# Tuning a nanobody against a bacterial antibiotic biosynthesis monooxygenase

The target, a bacterial antibiotic biosynthesis monooxygenase: MDIYHVWCNLKPGVDDTEFADSAHAYLQHLCEEGSLANYRLTRRKLGLGHPNLPEWNILLEFEDMTQMDQAFSSVASRADPVESFHYAVNSKVQDVFFALYRDFPDAFRERGEERF

The starting binder, a nanobody: QVQLVETGGGLVQPGGSLRLSCTASGFTITDYYMRWVRQAPGKGLEWLSGILGERGDTTYADSVKGRFTISRDNAKNTLYLQMNSLQPDDTAVYFCAALLLVFFENVPPDEPLDYWGQGTQVTVSS

Here is the predicted structure of the unmutated complex.
Amino acid sequence: MDIYHVWCNLKPGVDDTEFADSAHAYLQHLCEEGSLANYRLTRRKLGLGHPNLPEWNILLEFEDMTQMDQAFSSVASRADPVESFHYAVNSKVQDVFFALYRDFPDAFRERGEERF
Amino acid sequence: QVQLVETGGGLVQPGGSLRLSCTASGFTITDYYMRWVRQAPGKGLEWLSGILGERGDTTYADSVKGRFTISRDNAKNTLYLQMNSLQPDDTAVYFCAALLLVFFENVPPDEPLDYWGQGTQVTVSS
Repeated sequence: MDIYHVWCNLKPGVDDTEFADSAHAYLQHLCEEGSLANYRLTRRKLGLGHPNLPEWNILLEFEDMTQMDQAFSSVASRADPVESFHYAVNSKVQDVFFALYRDFPDAFRERGEERF
Repeated sequence: QVQLVETGGGLVQPGGSLRLSCTASGFTITDYYMRWVRQAPGKGLEWLSGILGERGDTTYADSVKGRFTISRDNAKNTLYLQMNSLQPDDTAVYFCAALLLVFFENVPPDEPLDYWGQGTQVTVSS
């Protein structure tokens, strides 16, 4: 799978359960339309971690890059209902950054023979 | 004005090669997820390859891995697709596309998040 990690903080005064409800609604909609395979909404525990990491870590799981392209294209369309779901989330967050990861090992890294 | 212009399509025999070019104007290609997508006759869009980030990390669909190579020239603001070992089922319109990766960020509602070229025809026939 291809795993898109998002880190963010909430804007001052944003209620954490309201953010979580909005994030679940957004990501569940993407799952229902087939653009997202699964997700996890997670929050930093005990303040433990590197001080530069924001409080929230959200994992977006895509079956492959084709599904990921569909999801980002859906957001890029600026069409409802996705635009309204996206606004409900992006209006609440700050300090957003991301990285793309994939499952390892993958089909292109086989065990056994080294190639030079 | 934002524009993507593909060139390099045409007719090629099976086993042949083509190099597609996509020149961008009005934006910097390193700020976007740049990709090649194709549409075969009577089929939907098929994502082929993408290149992202300052380092230019690349990824490929299984159907083209080992045969196609995505690259870019940042100084010319140009994206490339080298296509080798072409087969008749590679016949399609090939699109260059740019996508700003936005899931949680706010972007002004009048700003487009993606741009597409007009496409270039590739025909592989014996």

The site combines target helices, bearing Y26, M65, D69, F72, H86 and N90, with strands bearing V6, I58, L60 and F98, and nearby loops. The nanobody meets it mostly through CDR3, its third binding loop, with further contacts from CDR1, CDR2 and the framework. Numbering runs sequentially along each chain and follows no antibody scheme.

Every structure and binding outcome here, however plausible, is computed rather than measured. Each variant makes substitutions in the current lead, the best nanobody so far, and is compared with it.

## 1. D114Q

Does D114Q help or hurt predicted binding?

Result: Neither. In CDR3, both aspartate and glutamine rest against target A76. Alanine offers no charged partner, which may be why removing the charge matters little. A new backbone hydrogen bond between binder E105 and target N90 brings no evident benefit, and the starting design remains the current lead.

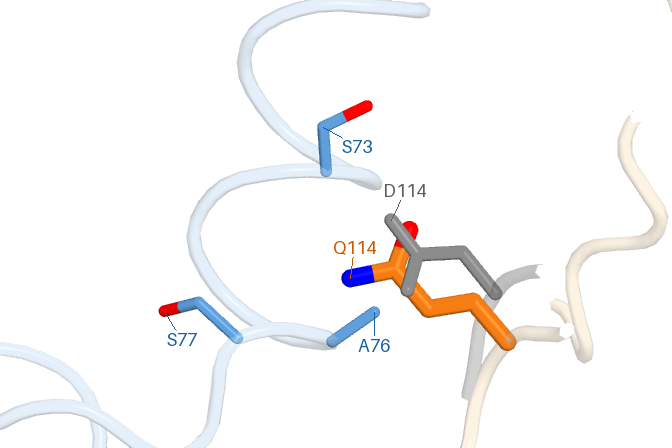
D114Q beside target S73, A76 and S77, with the old side chain gray, the new one orange and target residues blue. Here and below, any dashes link polar atoms that lie close in one sampled model; the text follows the consensus of the predictions, so the two can differ.

## 2. D114Y

Is D114Y expected to be affinity-enhancing, affinity-reducing or neutral?

Result: Neutral, as modelled. The aspartate touches target A76, but the much larger tyrosine cannot be placed reliably, so contacts do not explain the tolerance. The substitution is not kept.

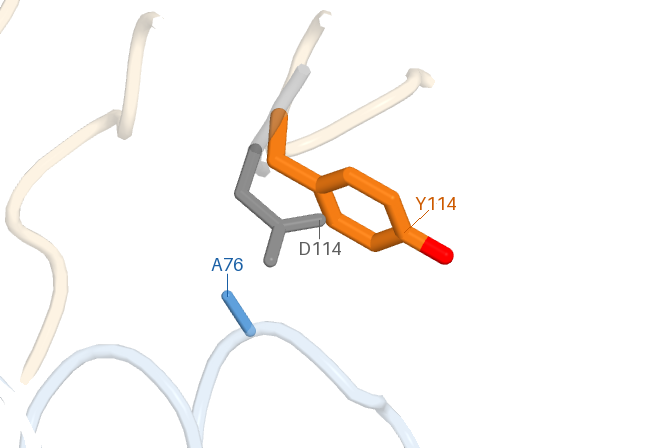
D114Y beside target A76.

## 3. R35M + N106R

What do you predict R35M + N106R does to target engagement?

Result: Probably weaker engagement, by prediction. In the current lead, R35 of CDR1 forms a salt bridge with target D69 and a hydrogen bond with target S73, while N106 of CDR3 lies against target N90. Neither replacement has a dependable position. Methionine cannot form a salt bridge, a plausible cost, but either substitution could be responsible. Both are dropped.

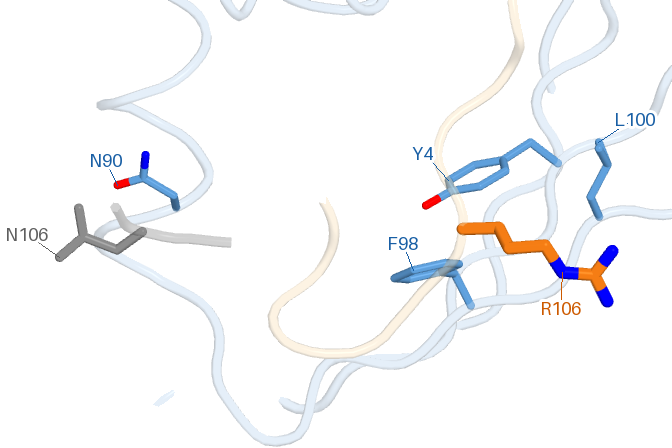
N106R, overlaid on the earlier design's pose, with target Y4, N90, F98 and L100.

## 4. N106S

Does N106S help or hurt modelled binding?

Result: Helps. The shorter serine only grazes target N90, where asparagine sat snugly, and binder F104 gains contacts with target F19 and Y26. A smaller residue may let the loop settle differently, although that is only an inference. This variant becomes the current lead.

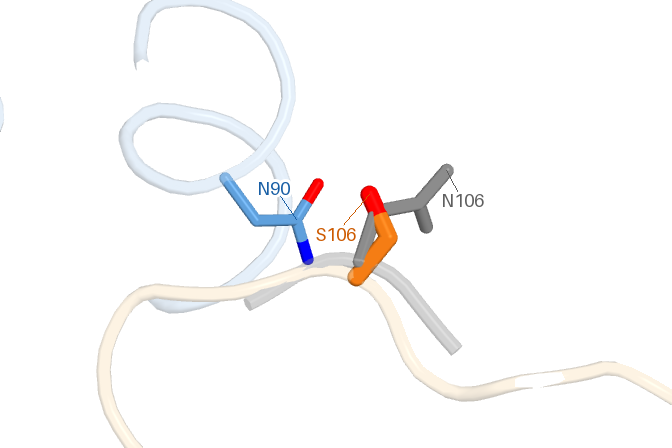
N106S beside target N90.

## 5. F103K

Would you class F103K as affinity-enhancing, affinity-reducing or neutral?

Result: Affinity-reducing, with a large predicted loss. F103 of CDR3 nestles among target Y26, L30, L60, A71, F72 and V75, and makes backbone hydrogen bonds with target Y26 and H86. The lysine's placement is uncertain, but burying a charge in such a hydrophobic pocket is generally costly, because nothing replaces the water it sheds. F103 stays.

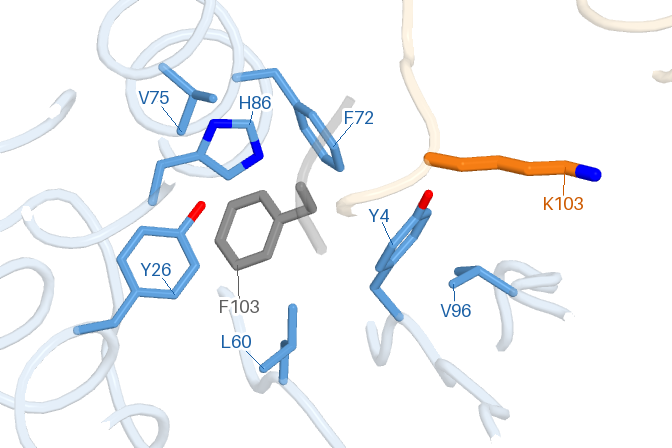
F103K, overlaid on the earlier design's pose, with target residues including Y26, L60, F72, V75 and H86.

## 6. E105S

What is the likely consequence of E105S for target engagement?

Result: Weaker engagement is predicted. E105 of CDR3 makes a backbone hydrogen bond with target H86 and leans on target V96. Serine may be too short to preserve the V96 contact, though its position is too uncertain to confirm this. The current lead keeps E105.

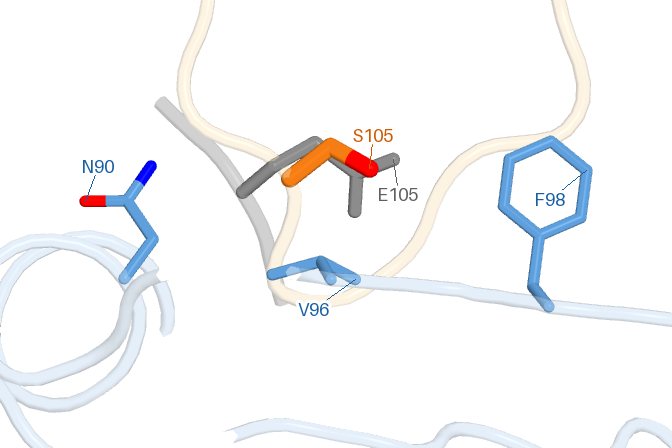
E105S with target N90, V96 and F98.

## 7. F103Y + S106N

Does F103Y + S106N help or hurt predicted binding?

Result: Hurts, by a wide margin. Tyrosine adds a polar hydroxyl to the ring that occupies the target's hydrophobic pocket, while S106N undoes the earlier gain beside target N90. Neither new residue is placed with confidence, and their effects cannot be separated. The pair is discarded.

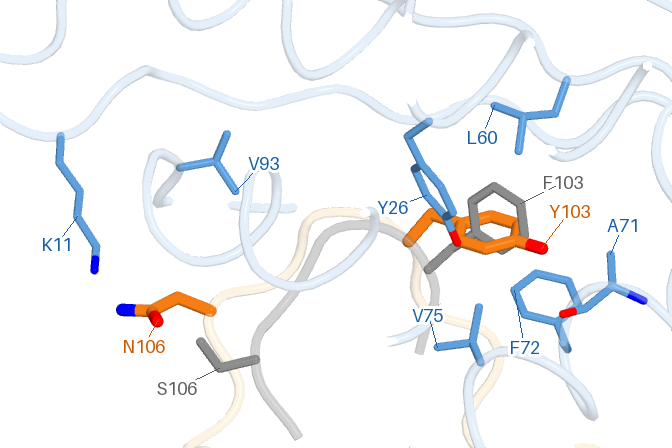
F103Y + S106N with target residues including Y26, L60, A71, F72 and V75.

## 8. T59F + F103Y

Is T59F + F103Y affinity-enhancing, affinity-reducing or neutral?

Result: Strongly affinity-reducing, as computed. T59 of CDR2 only brushes target M65, whereas binder F103 fills the pocket, and where their replacements sit is unclear. Both variants containing F103Y fare badly, suggesting that the pocket disfavors the hydroxyl, but neither tests it alone. The current lead stands.

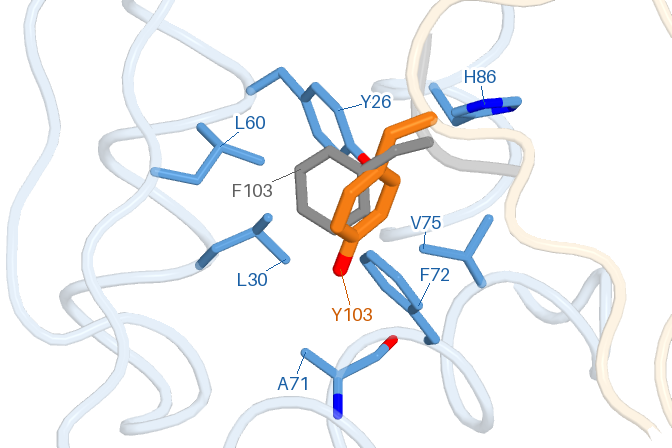
F103Y with target residues including Y26, L30, L60, F72 and H86.

## 9. V102I

How do you expect V102I to affect target engagement?

Result: Probably no change in modelled engagement. V102 of CDR3 makes only glancing contact with target F72, V75 and H86. Isoleucine, one carbon larger, does the same and is not adopted here.

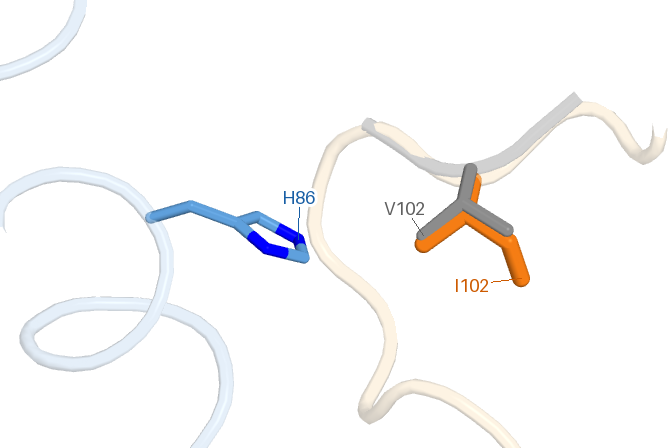
V102I beside target H86.

## 10. Y33W + D114Q

Does Y33W + D114Q help or hurt computed binding?

Result: Helps. In the current lead, Y33 of CDR1 merely skims target M65 and D69. Tryptophan packs against target M65 and M68, whose flexible, nonpolar side chains suit a broad aromatic ring. Binder Q114 rests on target A76, where aspartate had only faint contact with target S73 and A76.

D114Q alone is neutral in variant 1, which points toward the tryptophan, although the background differs. Both substitutions enter the current lead.

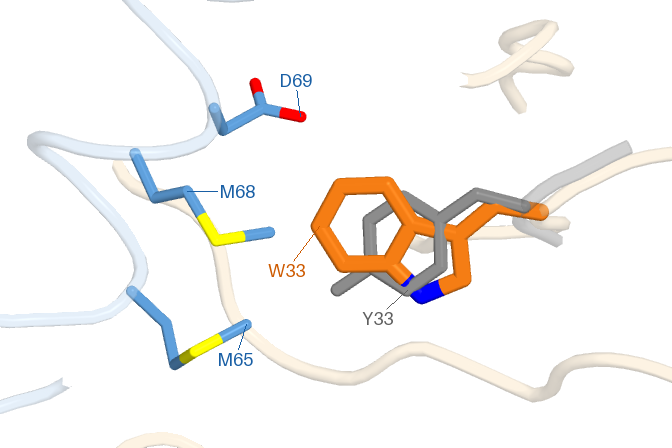
Y33W with target M65, M68 and D69.

## 11. S106R

Should S106R be classed as affinity-enhancing, affinity-reducing or neutral?

Result: Neutral, by prediction. Serine now lies against target N90, and arginine does too. Tolerance of so long a side chain means that small size alone cannot explain serine's advantage over asparagine. It also hints that R35M is the costly part of variant 3. S106 stays.

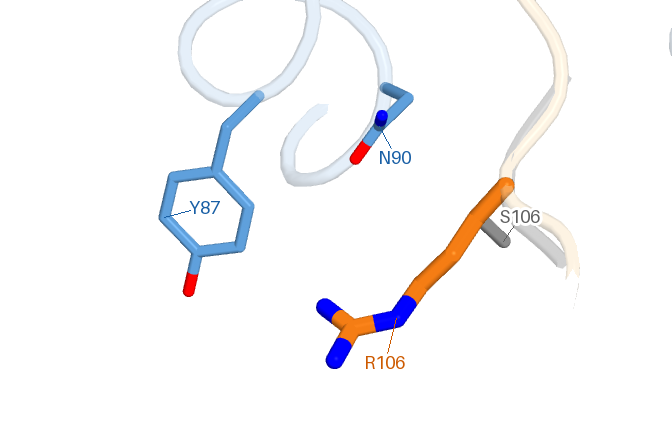
S106R with target Y87 and N90.

## 12. F103M

What does F103M mean for target engagement?

Result: Probably stronger engagement, as modelled. Methionine keeps the backbone hydrogen bonds with target Y26 and H86 and the packing against target Y26, L60, A71, F72 and V75. It gives up the phenylalanine's contacts with target L27 and L30, and binder F104 loses target F19.

These losses do not explain a gain. Perhaps a flexible hydrophobic chain fits the pocket with less strain than a rigid ring. F103M joins the current lead.

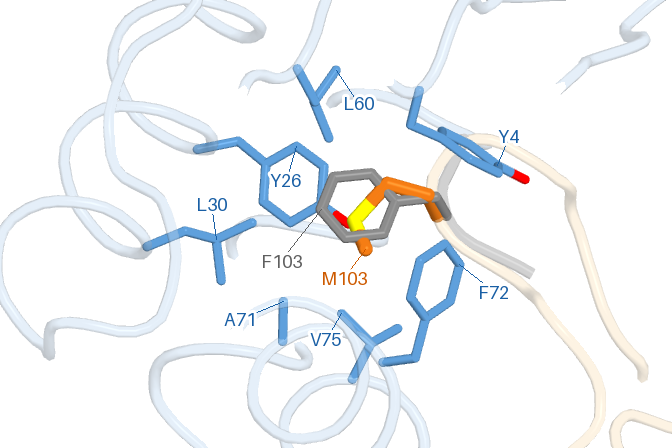
F103M with target residues including Y26, L30, L60, A71, F72 and V75.

## 13. M103F + S106N

Does M103F + S106N help or hurt predicted binding?

Result: Hurts, substantially. Phenylalanine regains target L27 and L30, asparagine maintains contact with target N90, and binder E105 adds a backbone hydrogen bond to that same residue. The richer contacts do not account for the drop, but it agrees with earlier variants, since each substitution reverses a favorable step. Neither is kept.

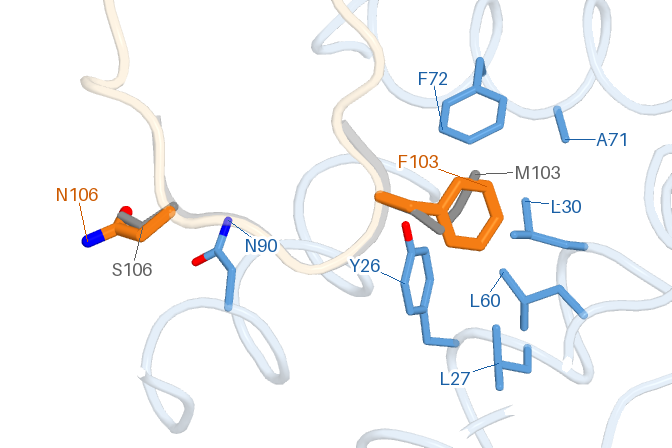
M103F + S106N with target residues including Y26, L27, L30, F72 and N90.

## 14. E105P + S106T

Is E105P + S106T affinity-enhancing, affinity-reducing or neutral?

Result: Affinity-reducing, with a large computed loss. Proline lacks the glutamate's backbone hydrogen bond with target H86 and its contact with target V96, making a backbone hydrogen bond with target N90 instead. Threonine meets that residue more loosely than serine does.

The changes spread along CDR3. Binder M103 loses its hydrogen bond with target Y26 and its contact with target A71, and binder F104 loses target L27. Binder L101 gains a backbone hydrogen bond with target Y4, and binder V102 reaches target F98, apparently without compensating. Proline's constrained backbone may distort the loop, though threonine could contribute. Both are rejected.

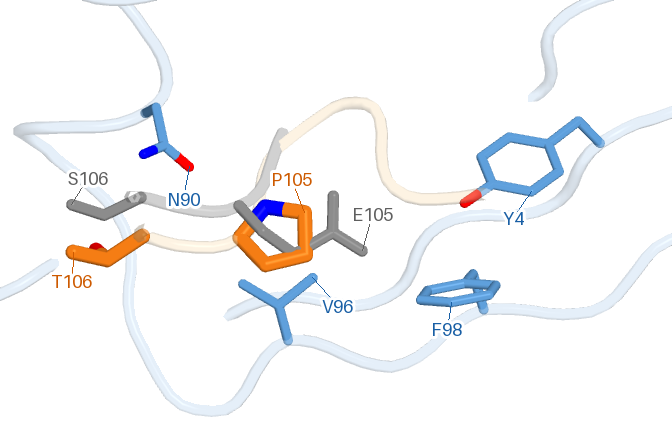
E105P + S106T with target Y4, N90, V96 and F98.

## 15. W33K

What consequence do you predict W33K has for target engagement?

Result: Probably weaker engagement, as computed. In the current lead, W33 covers target M65, M68 and D69. Lysine forms a salt bridge with target D69 but gives up both methionines. Broad nonpolar packing seems to be worth more here than an added charge pair, and W33 stays.

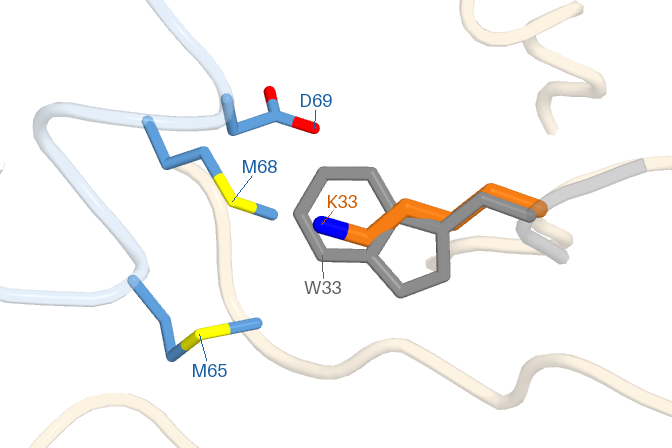
W33K with target M65, M68 and D69.

## 16. V102I

Does V102I, made in the current lead, help or hurt modelled binding?

Result: Helps. Like valine, isoleucine only skirts target F72, V75 and H86, so local contacts do not explain the gain. In the binder's framework, W47 gains a backbone hydrogen bond with target T66 and D62 a salt bridge with target R102, while binder E111 loses its backbone hydrogen bond with target R78.

The whole nanobody may sit a little differently. Because the same substitution is neutral in variant 9, its effect appears to depend on the surrounding sequence. It is carried forward.

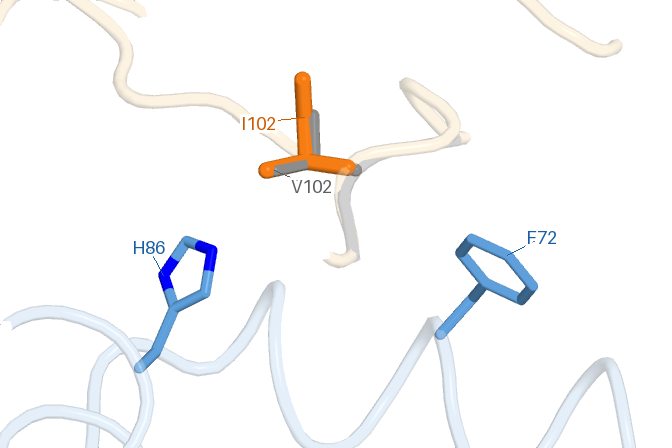
V102I with target F72 and H86.

## The resulting design

The best design carries Y33W + V102I + F103M + N106S + D114Q. It is predicted to bind far better than the start, with a confidently modelled interface.

Its sequence: QVQLVETGGGLVQPGGSLRLSCTASGFTITDYWMRWVRQAPGKGLEWLSGILGERGDTTYADSVKGRFTISRDNAKNTLYLQMNSLQPDDTAVYFCAALLLIMFESVPPDEPLQYWGQGTQVTVSS

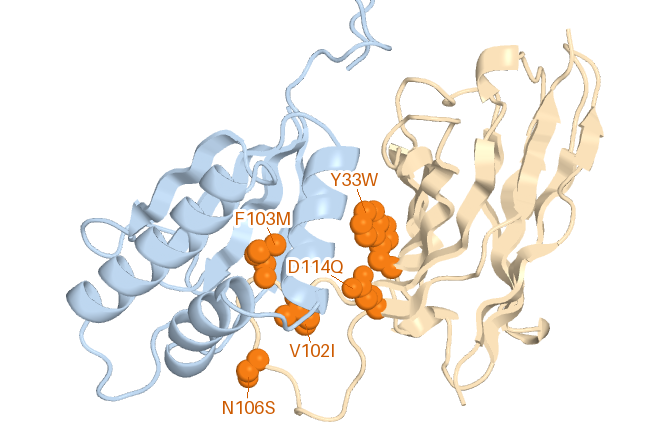
The whole final complex, with the target pale blue, the binder pale orange and side chains that differ from the start as orange spheres.

## What this target wants from a binder

The predictions favor a hydrophobic stretch of CDR3 seated between the target's helices and strands. At binder position 103, facing target Y26, L60, A71, F72 and V75, methionine does better than phenylalanine. Binder L99, L101 and F104 add nonpolar packing, though they are never varied. Glutamate is favored at 105, with its backbone hydrogen bond to target H86. At 106, serine beats asparagine and arginine is tolerated.

In CDR1, the predictions favor tryptophan at 33 against target M65 and M68 and, less certainly, arginine at 35 paired with target D69. Binder position 114 is permissive, and isoleucine at 102 helps only in the later background.

The predictions argue against lysine at binder position 33 or 103 and serine at 105. Tyrosine at 103 and proline at 105 also look risky, although each appears only alongside another substitution.